Side-chain swaps in a minibinder against dephospho-CoA kinase

A phenylalanine on a target helix stood out in a site otherwise rich in arginine. The target was a gammaproteobacterial dephospho-CoA kinase, and the binder a 69-residue miniprotein. All structures and binding outcomes here were predicted by computer, and none was measured.

Target sequence: MDRTMNTRFTVGLTGGIASGKGLVADRLASLGAAVVDTDVISREQTEAGMPALAEIGRQFGAGLIRGDGTLDRARLREHVFSNPEARKRLEAILHPRIRKAAWERAGRTAGSYLVMVVPLLVETGFTDGIDRVLVIDAPRKLQIGRLRERDGVTRGQAMAILASQVSRRQRRAMADDVILNDGSRRRLIGKVDEVHAVYVRQAKVLSEH

Starting binder: SELSPEVRKEMVDVIMDAFKAGEAQAGEEDDEDGELKLSHDPETAKFLLMLHEEYKDLFQEANKRMKEQ

In silico complex, binder last:
């Protein structure tokens, strides 16, 4: 484990769209885990006054920064939409800052062990400093049903969205632990409580050395 | 600030291409656990996920145009 990034036992939590990973993260936090949500951290990096925003203005043009100091997100998307190299430059600005900020937030978050919530963990390979990968898995039918209800899309449109993520098989292959969410909230919570007990024991072993 | 008309049209076209592929695969349902037959390249996948999250009106427009075809 990289001591400069974190000394606590660290779980990387991921899952597909509509898999139920939010409920899992909330439950683990309620049981005493330190939970850090990397999507929240990501949005914070480009708020007014942040160094990443200044760097975006320097590399892509000051016109991306509005008069009130906020990022013109639509203009940024326009600059990078059709340009893979511009997207790579944007990611190079953001990813190191998001990683650093996530671990700094972790250092200020109390808990028996750390849960880093990374929705695209498998897709991005965000594994540095993570001791175990927990995947929240859900049957494709359940994900489709949730997307259709939440977003008003057809089955085929939901499938197009799911095709933008790695498959269930690929996600499970990277997992150290898998929780199957079959649609029952009670069963999901029960499985979360079981895995939490394991993580508490693993965190205790790590801290004894 | 709003997306330029040209970029907006281009983004809607990308979403519609993805929707057309998804509708074609919906009729060919395969392995529940496996890869969908449609597999977006990584950059396209990232953009579709971002567009789905941040630009729902583009998805609504693409959906509308799909129905008009």
């Amino acid at each position: 484990m990289d001591r400069t990034m974190n000394t606590r036992f660290t779980v990387g939590l991921t899952g597909g769209i509509a898999s139920g990973k939010g409920l899992v993260a909330d439950r683990l936090a309620s049981l005493g885990a330190a939970v850090v949500d990397t999507d929240v951290i990501s949005r914070e990096q480009t708020e007014a006054g942040m160094p990443a925003l200044a760097e975006i203005g320097r590399q892509f043009g000051a016109g991306l920064i509005r008069g009130d100091g906020t990022l013109d997100r639509a203009r940024l998307r326009e600059h990078v939409f059709s340009n893979p190299e511009a997207r790579k430059r944007l990611e190079a600005i953001l990813h190191p800052r998001i990683r650093k900020a996530a671990w700094e937030r972790a250092g200020r978050t109390a808990g028996s062990y750390l849960v880093m919530v990374v929705p695209l963990l498998v897709e991005t390979g965000f594994t540095d400093g993570i001791d175990r990968v927990l995947v929240i898995d859900a049957p494709r039918k359940l994900q489709i049903g949730r997307l259709r209800e939440r977003d008003g899309v057809t089955r085929g449109q939901a499938m197009a969205i799911l095709a933008s993520q790695v498959s269930r098989r690929q996600r499970r292959a990277m997992a150290d632990d898998v929780i199957l969410n079959d649609g029952s909230r009670r069963r999901l919570i029960g499985k979360v409580d079981e895995v939490h007990a394991v993580y508490v024991r693993q965190a205790k072993v790590l801290s004894e050395h | 600030s709003e997306l330029s008309p040209e970029v907006r049209k281009e983004m809607v076209d990308v979403i519609m291409d993805a929707f057309k592929a998804g509708e074609a695969q919906a009729g060919e349902e395969d392995d529940e656990d496996g890869e969908l037959k449609l597999s977006h390249d990584p950059e396209t996948a990232k953009f579709l996920l971002m567009l789905h999250e941040e630009y729902k009106d583009l998805f609504q427009e693409a959906n509308k145009r799909m129905k008009e075809q």

At the start, the binder's first helix rested on that phenylalanine, F81, and its acidic loop faced the target's R140, R168, R169 and R172. Every swap below was in the binder, and each mutant was compared with the baseline, the best design up to then.

Carrying F19L and D33N, the binder was predicted to bind far more weakly than the baseline. No reliable pose emerged. F19 had lain against the target's Q157, and D33 had formed salt bridges with the target's R168 and R172. Losing either the ring or the charge could have mattered.

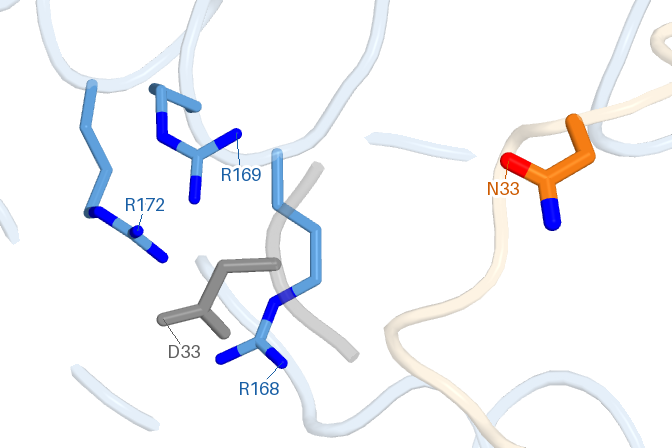
D33N overlaid on the earlier pose near R168, R169 and R172, with the old side chain gray, the new one orange and target residues blue. Dashes in these pictures mark polar contacts in a single prediction; the text counts only contacts that most of the models share.

Under V7T, Q25K and L36F, the modelled interface became weaker. The binder could not be placed with confidence. V7 had touched the target's E78, Q25 its M159, and L36 its R140, M159, L162 and A163. A ring may have crowded that last patch, though no swap was isolated.

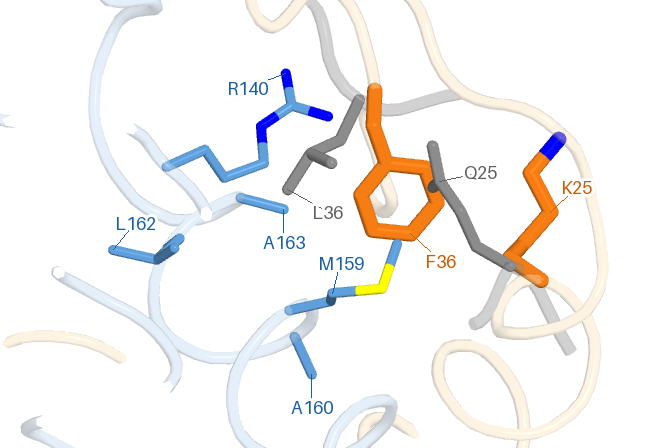
L36F and Q25K beside the target's R140, M159, L162 and A163.

In a word, the prediction for S1R, E29M and L38M was worse. The pose was again uncertain. S1 and E29 had only grazed the target, while L38 had rested on its A163, so the old contacts singled out no cause.

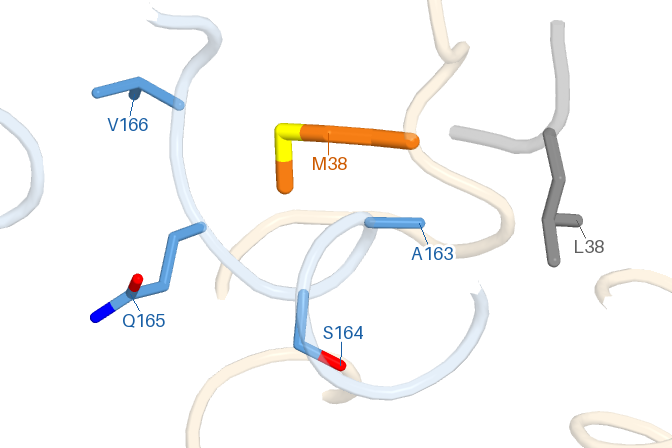
L38M overlaid on the earlier pose near the target's A163, S164 and Q165.

E10K, H52Y and N63R gave better predicted binding. Y52 kept the histidine's contacts with the target's D151 and I161, reached I17 and L147, and added a hydrogen bond to R150. R63 traded a hydrogen bond with the target's Q157 for one to the G152 backbone, while K10 stayed on F81. Tyrosine's longer reach and hydroxyl plausibly suited this partly greasy, partly polar patch, but the credit was shared. All three swaps entered the baseline.

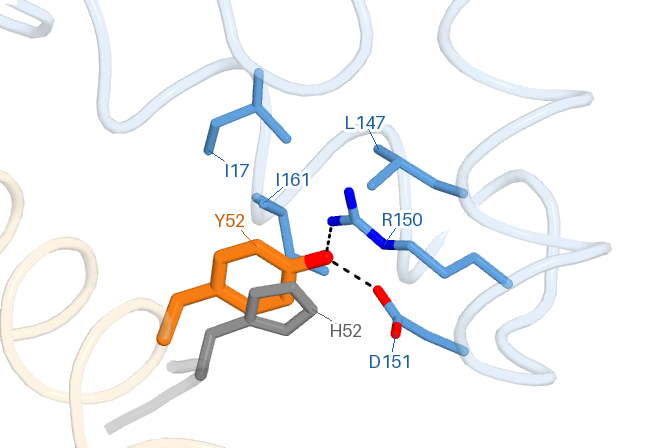
H52Y among the target's I17, L147, R150, D151 and I161.

With E23D, the computed interaction was weaker than the baseline's. Glutamate had hydrogen-bonded to the target's T154, which aspartate, one carbon shorter, barely reached. The binder's H40 also lost its hold on the target's A160, A163 and S164. Charge was unchanged, so length seemed to matter.

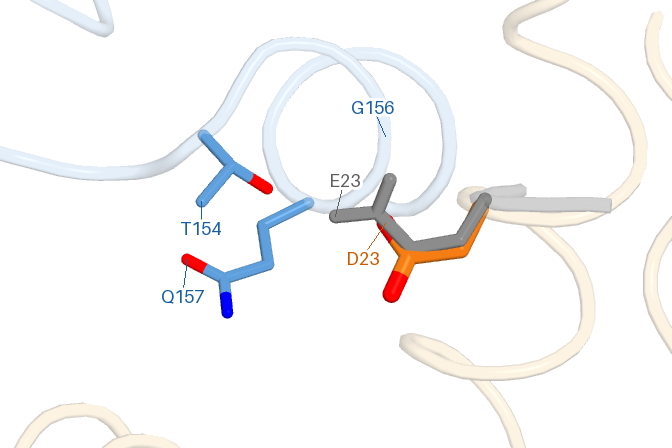
E23D beside the target's T154, G156 and Q157.

Under F19L, D30N and K56L, the predicted interface weakened sharply. No dependable pose remained. D30 had been marginal, but K56 had formed a salt bridge with the target's D151, which leucine cannot do. The F19 ring was also missing again, leaving the blame unclear.

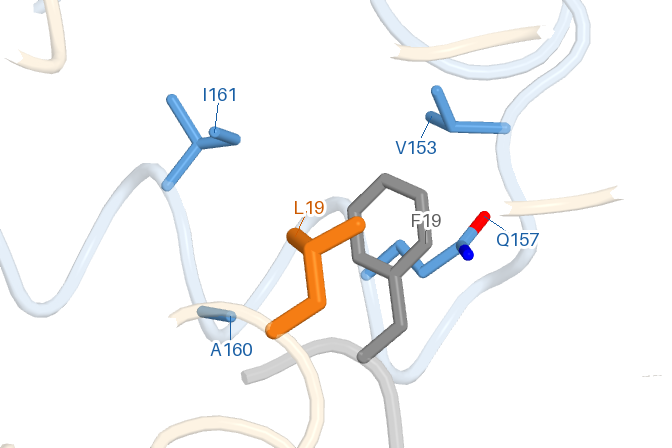
F19L near the target's V153, Q157, A160 and I161.

The computed verdict on L36R was much worse. This mutant had no convincing pose. Leucine had nestled among the target's M159, L162 and A163, next to R140. Arginine presumably brought an unwelcome charge to a greasy patch already bordered by a positive one.

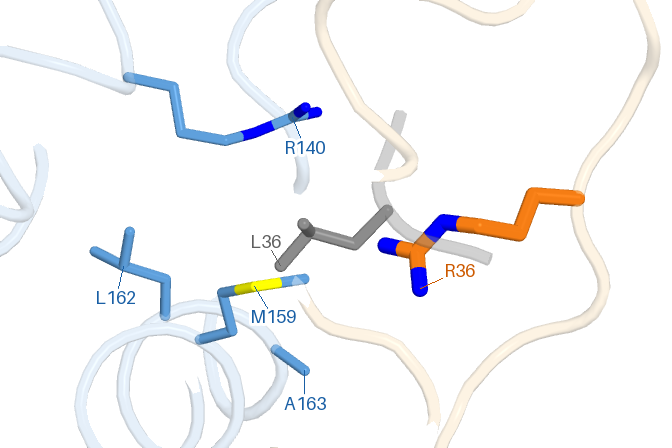
L36R overlaid on the earlier pose among the target's R140, M159, L162 and A163.

D30S and G34E made the binder a far better partner in the prediction. Both new side chains only brushed the target's R140. The backbone hydrogen bond to R140 passed from the binder's position 34 to E32, and its E43 and T44 gained contact with the target's P84 and F81, respectively. The benefit may have come from resettling the loop. Both swaps were kept.

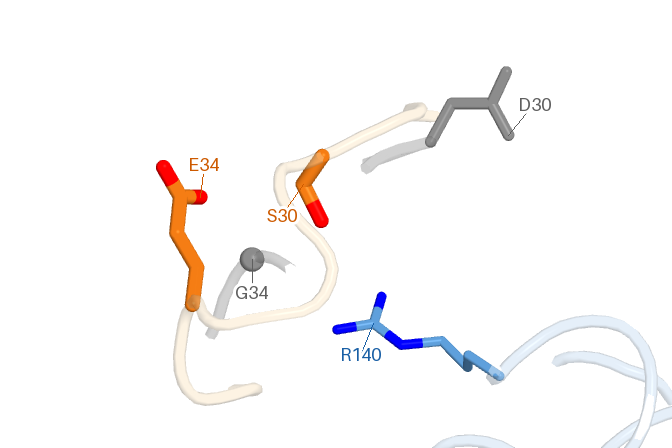
G34E and D30S near the target's R140, with the old binder overlaid on the new pose.

Carrying L3F, the binder was expected to hold the target far less well. The ring touched the target's A74 and E78 just as leucine had, but the new contacts of the binder's E43 and T44 disappeared. Extra bulk may have nudged the binder out of place.

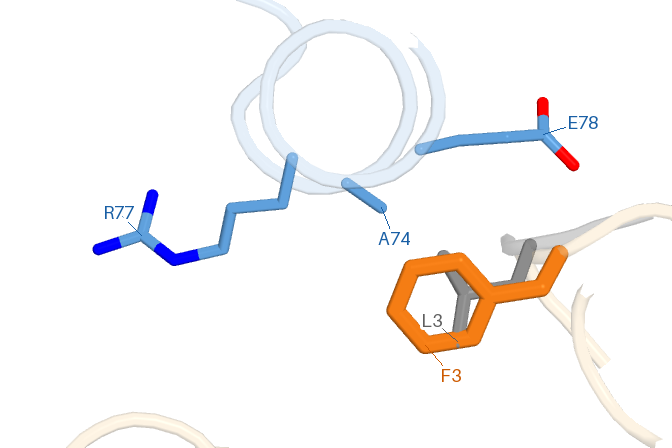
L3F beside the target's A74, R77 and E78.

With F19L alone, the modelled interface became much weaker. Phenylalanine had covered the target's Q157 and A160, and leucine gave no trustworthy pose. A broad ring seemed necessary here, and its loss could have accounted for both earlier mutants containing this swap.

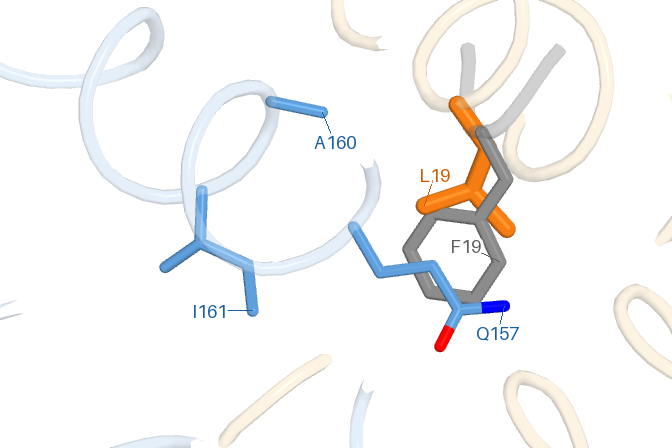
F19L facing the target's Q157, A160 and I161.

Summed up, T44Y with R63K was predicted to be far worse. Y44 lost threonine's contact with the target's F81. K63 kept the hydrogen bond to the target's G152 backbone, but dropped the packing on G152 and V153 and the bond arginine had by then made to Q157. Lysine offers fewer donors and no flat face, though either swap could have been responsible.

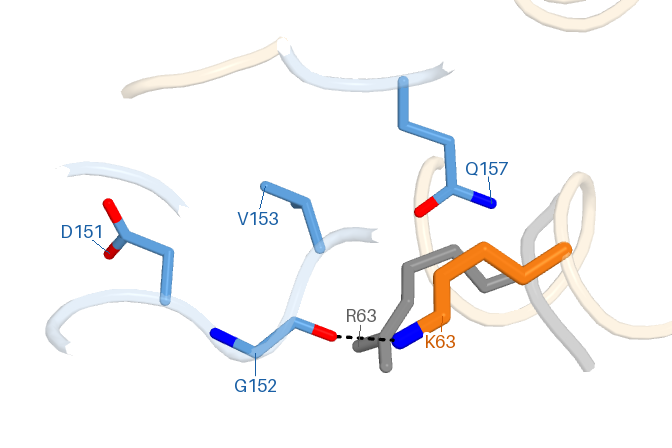
R63K near the target's D151, G152, V153 and Q157.

E34P made predicted binding much poorer. Neither residue did more than skim the target, but the binder's D31 lost its backbone bond to the target's R140, and E32 its salt bridge with R168. Proline restricts the backbone and may have distorted the loop.

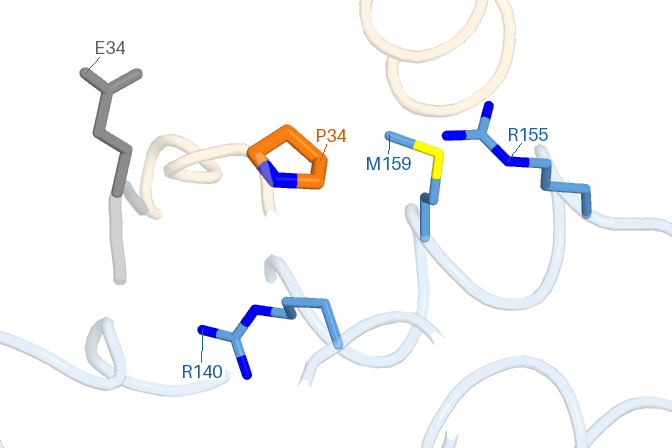
E34P near the target's R140, R155 and M159, with the old binder overlaid on the new pose.

Carrying L38V, L51D and Q60H, the binder roughly matched the baseline in predicted strength. L38 had touched the target's A160 and A163, L51 its R77 and Q60, faintly, its D151. No replacement made a lasting contact, so these interactions seemed dispensable, or were offset by gains elsewhere. The baseline stood.

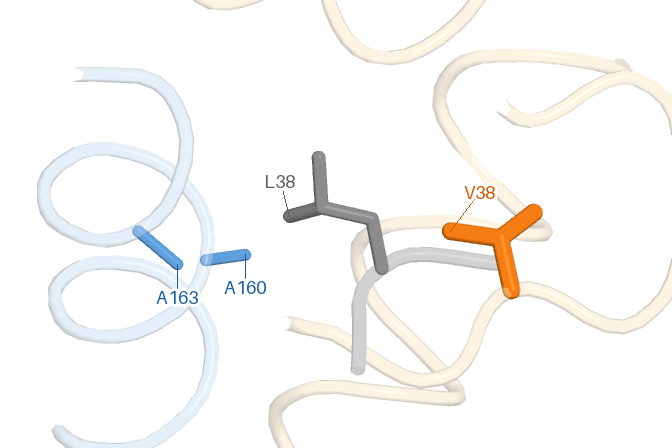
L38V beside the target's A160 and A163.

Under E2L, the computed interface was far weaker. Glutamate had hardly touched the target's A74 and E78, and leucine made no stable contact. The binder's D33, E43 and F47 each lost some packing, but the local contacts did not explain so large a drop.

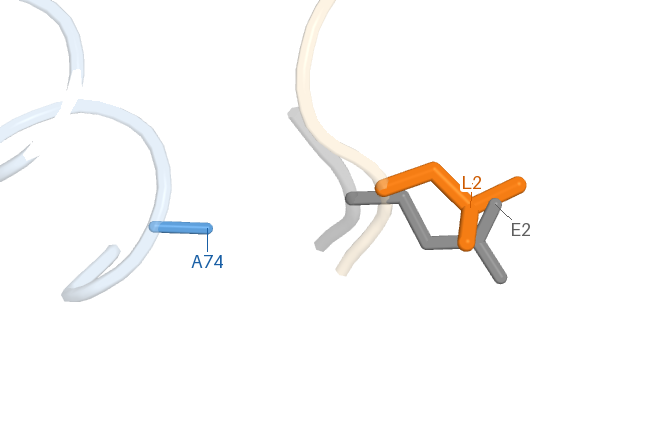
E2L near the target's A74.

The word for D33L with E54S, as modelled, was neutral. L33 gave up salt bridges with the target's R169 and R172, while S54 replaced a salt bridge to its R77 with a hydrogen bond. Exposed ion pairs compete with water, which may be why they seemed expendable. Neither swap was kept.

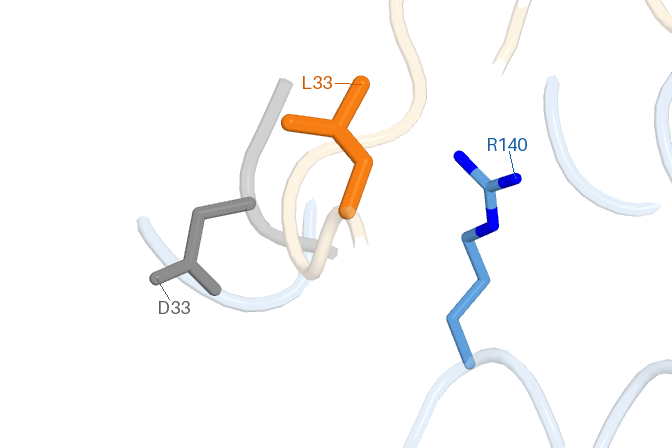
D33L near the target's R140, with the old binder overlaid on the new pose.

E23K left the binder with far worse predicted binding. No pose was well supported. Lysine could not accept a hydrogen bond from the target's T154, and it added positive charge near a basic surface. Together with E23D, this suggested a need for both reach and an acceptor.

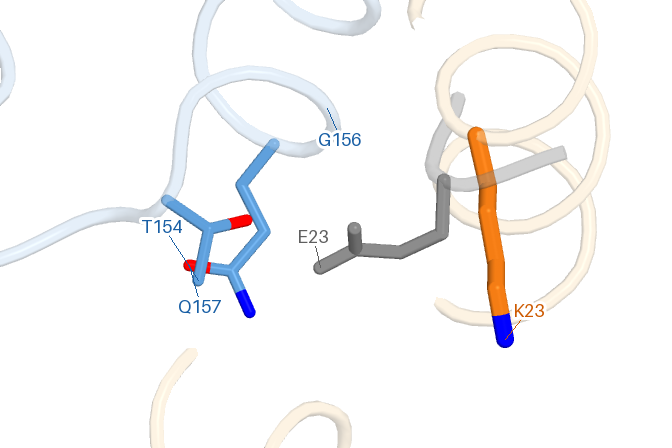
E23K beside the target's T154, G156 and Q157.

With K10L, E34N and L51R, the predicted interaction was about equal to the baseline's. L10 still lay on the target's F81, N34 stayed peripheral, and R51 left the target's R77 for a salt bridge with E91. The binder's D31 and E32 lost bonds much as they had with proline, so those losses alone probably did not explain E34P. The baseline was unchanged.

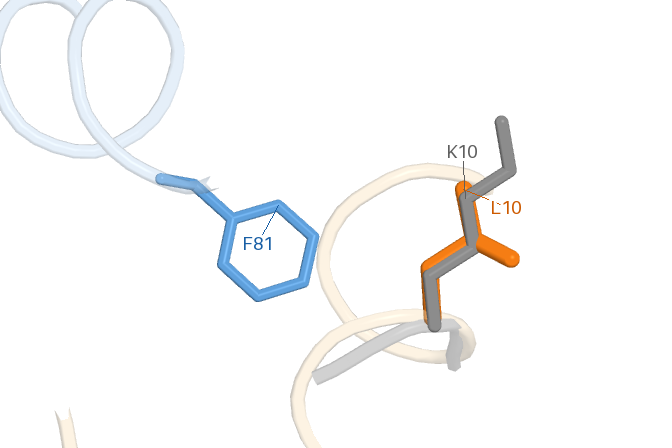
K10L against the target's F81.

Under F47Q, the modelled interface became stronger. Phenylalanine had leaned on the target's V80 and R87, whereas glutamine packed on F81 and hydrogen-bonded to its backbone. The pose shifted, taking the binder's K10 off F81 and giving its E29 a salt bridge with the target's R140. An amide may have suited this helix end, where backbone carbonyls tend to be free. The swap was kept.

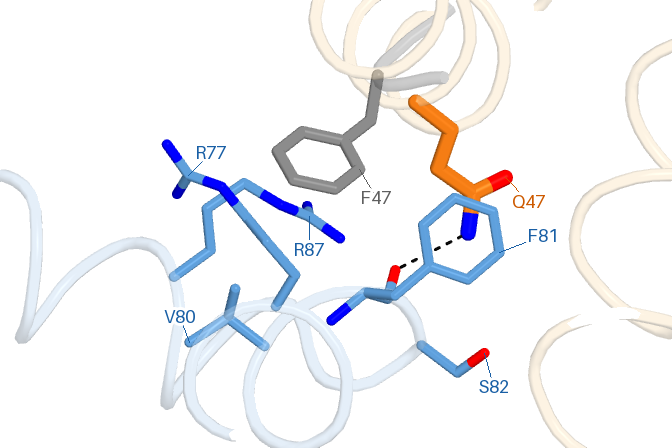
F47Q among the target's R77, V80, F81, S82 and R87.

The best design carried E10K, D30S, G34E, F47Q, H52Y and N63R. It had a confidently modelled interface and was predicted to bind far better than the start.

Final binder: SELSPEVRKKMVDVIMDAFKAGEAQAGEESDEDEELKLSHDPETAKQLLMLYEEYKDLFQEARKRMKEQ

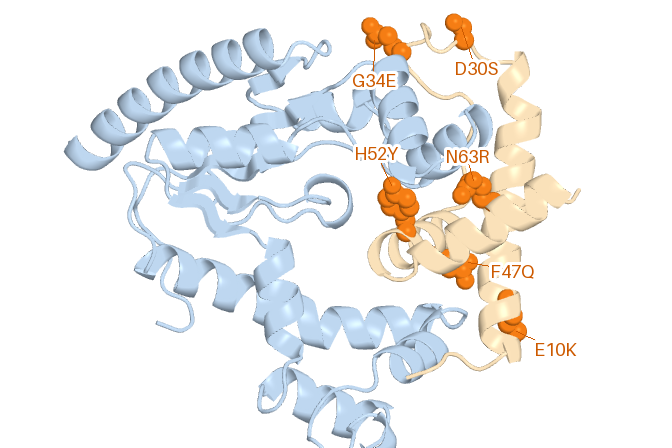
The final complex, with the target pale blue, the binder pale orange and the changed side chains as orange spheres.

The predictions favored a binder with phenylalanine at 19 over the target's Q157, glutamate at 23 reaching T154, leucine at 36 against M159, L162 and A163, and leucine at 3 beside A74 and E78. Around the target's F81, they favored glutamine at 47, alongside the untested M11 and V14. Tyrosine at 52 and arginine at 63 suited the target's stretch from R150 to V153, and serine at 30 with glutamate at 34 suited the loop facing its arginines, though these gains came only in combination. That loop remained acidic, but its salt bridges at 33 appeared optional. The predictions argued against positive charge at 23 or 36, shorter side chains at 19 or 23, a ring at 3, proline at 34 and, for unclear reasons, leucine at 2.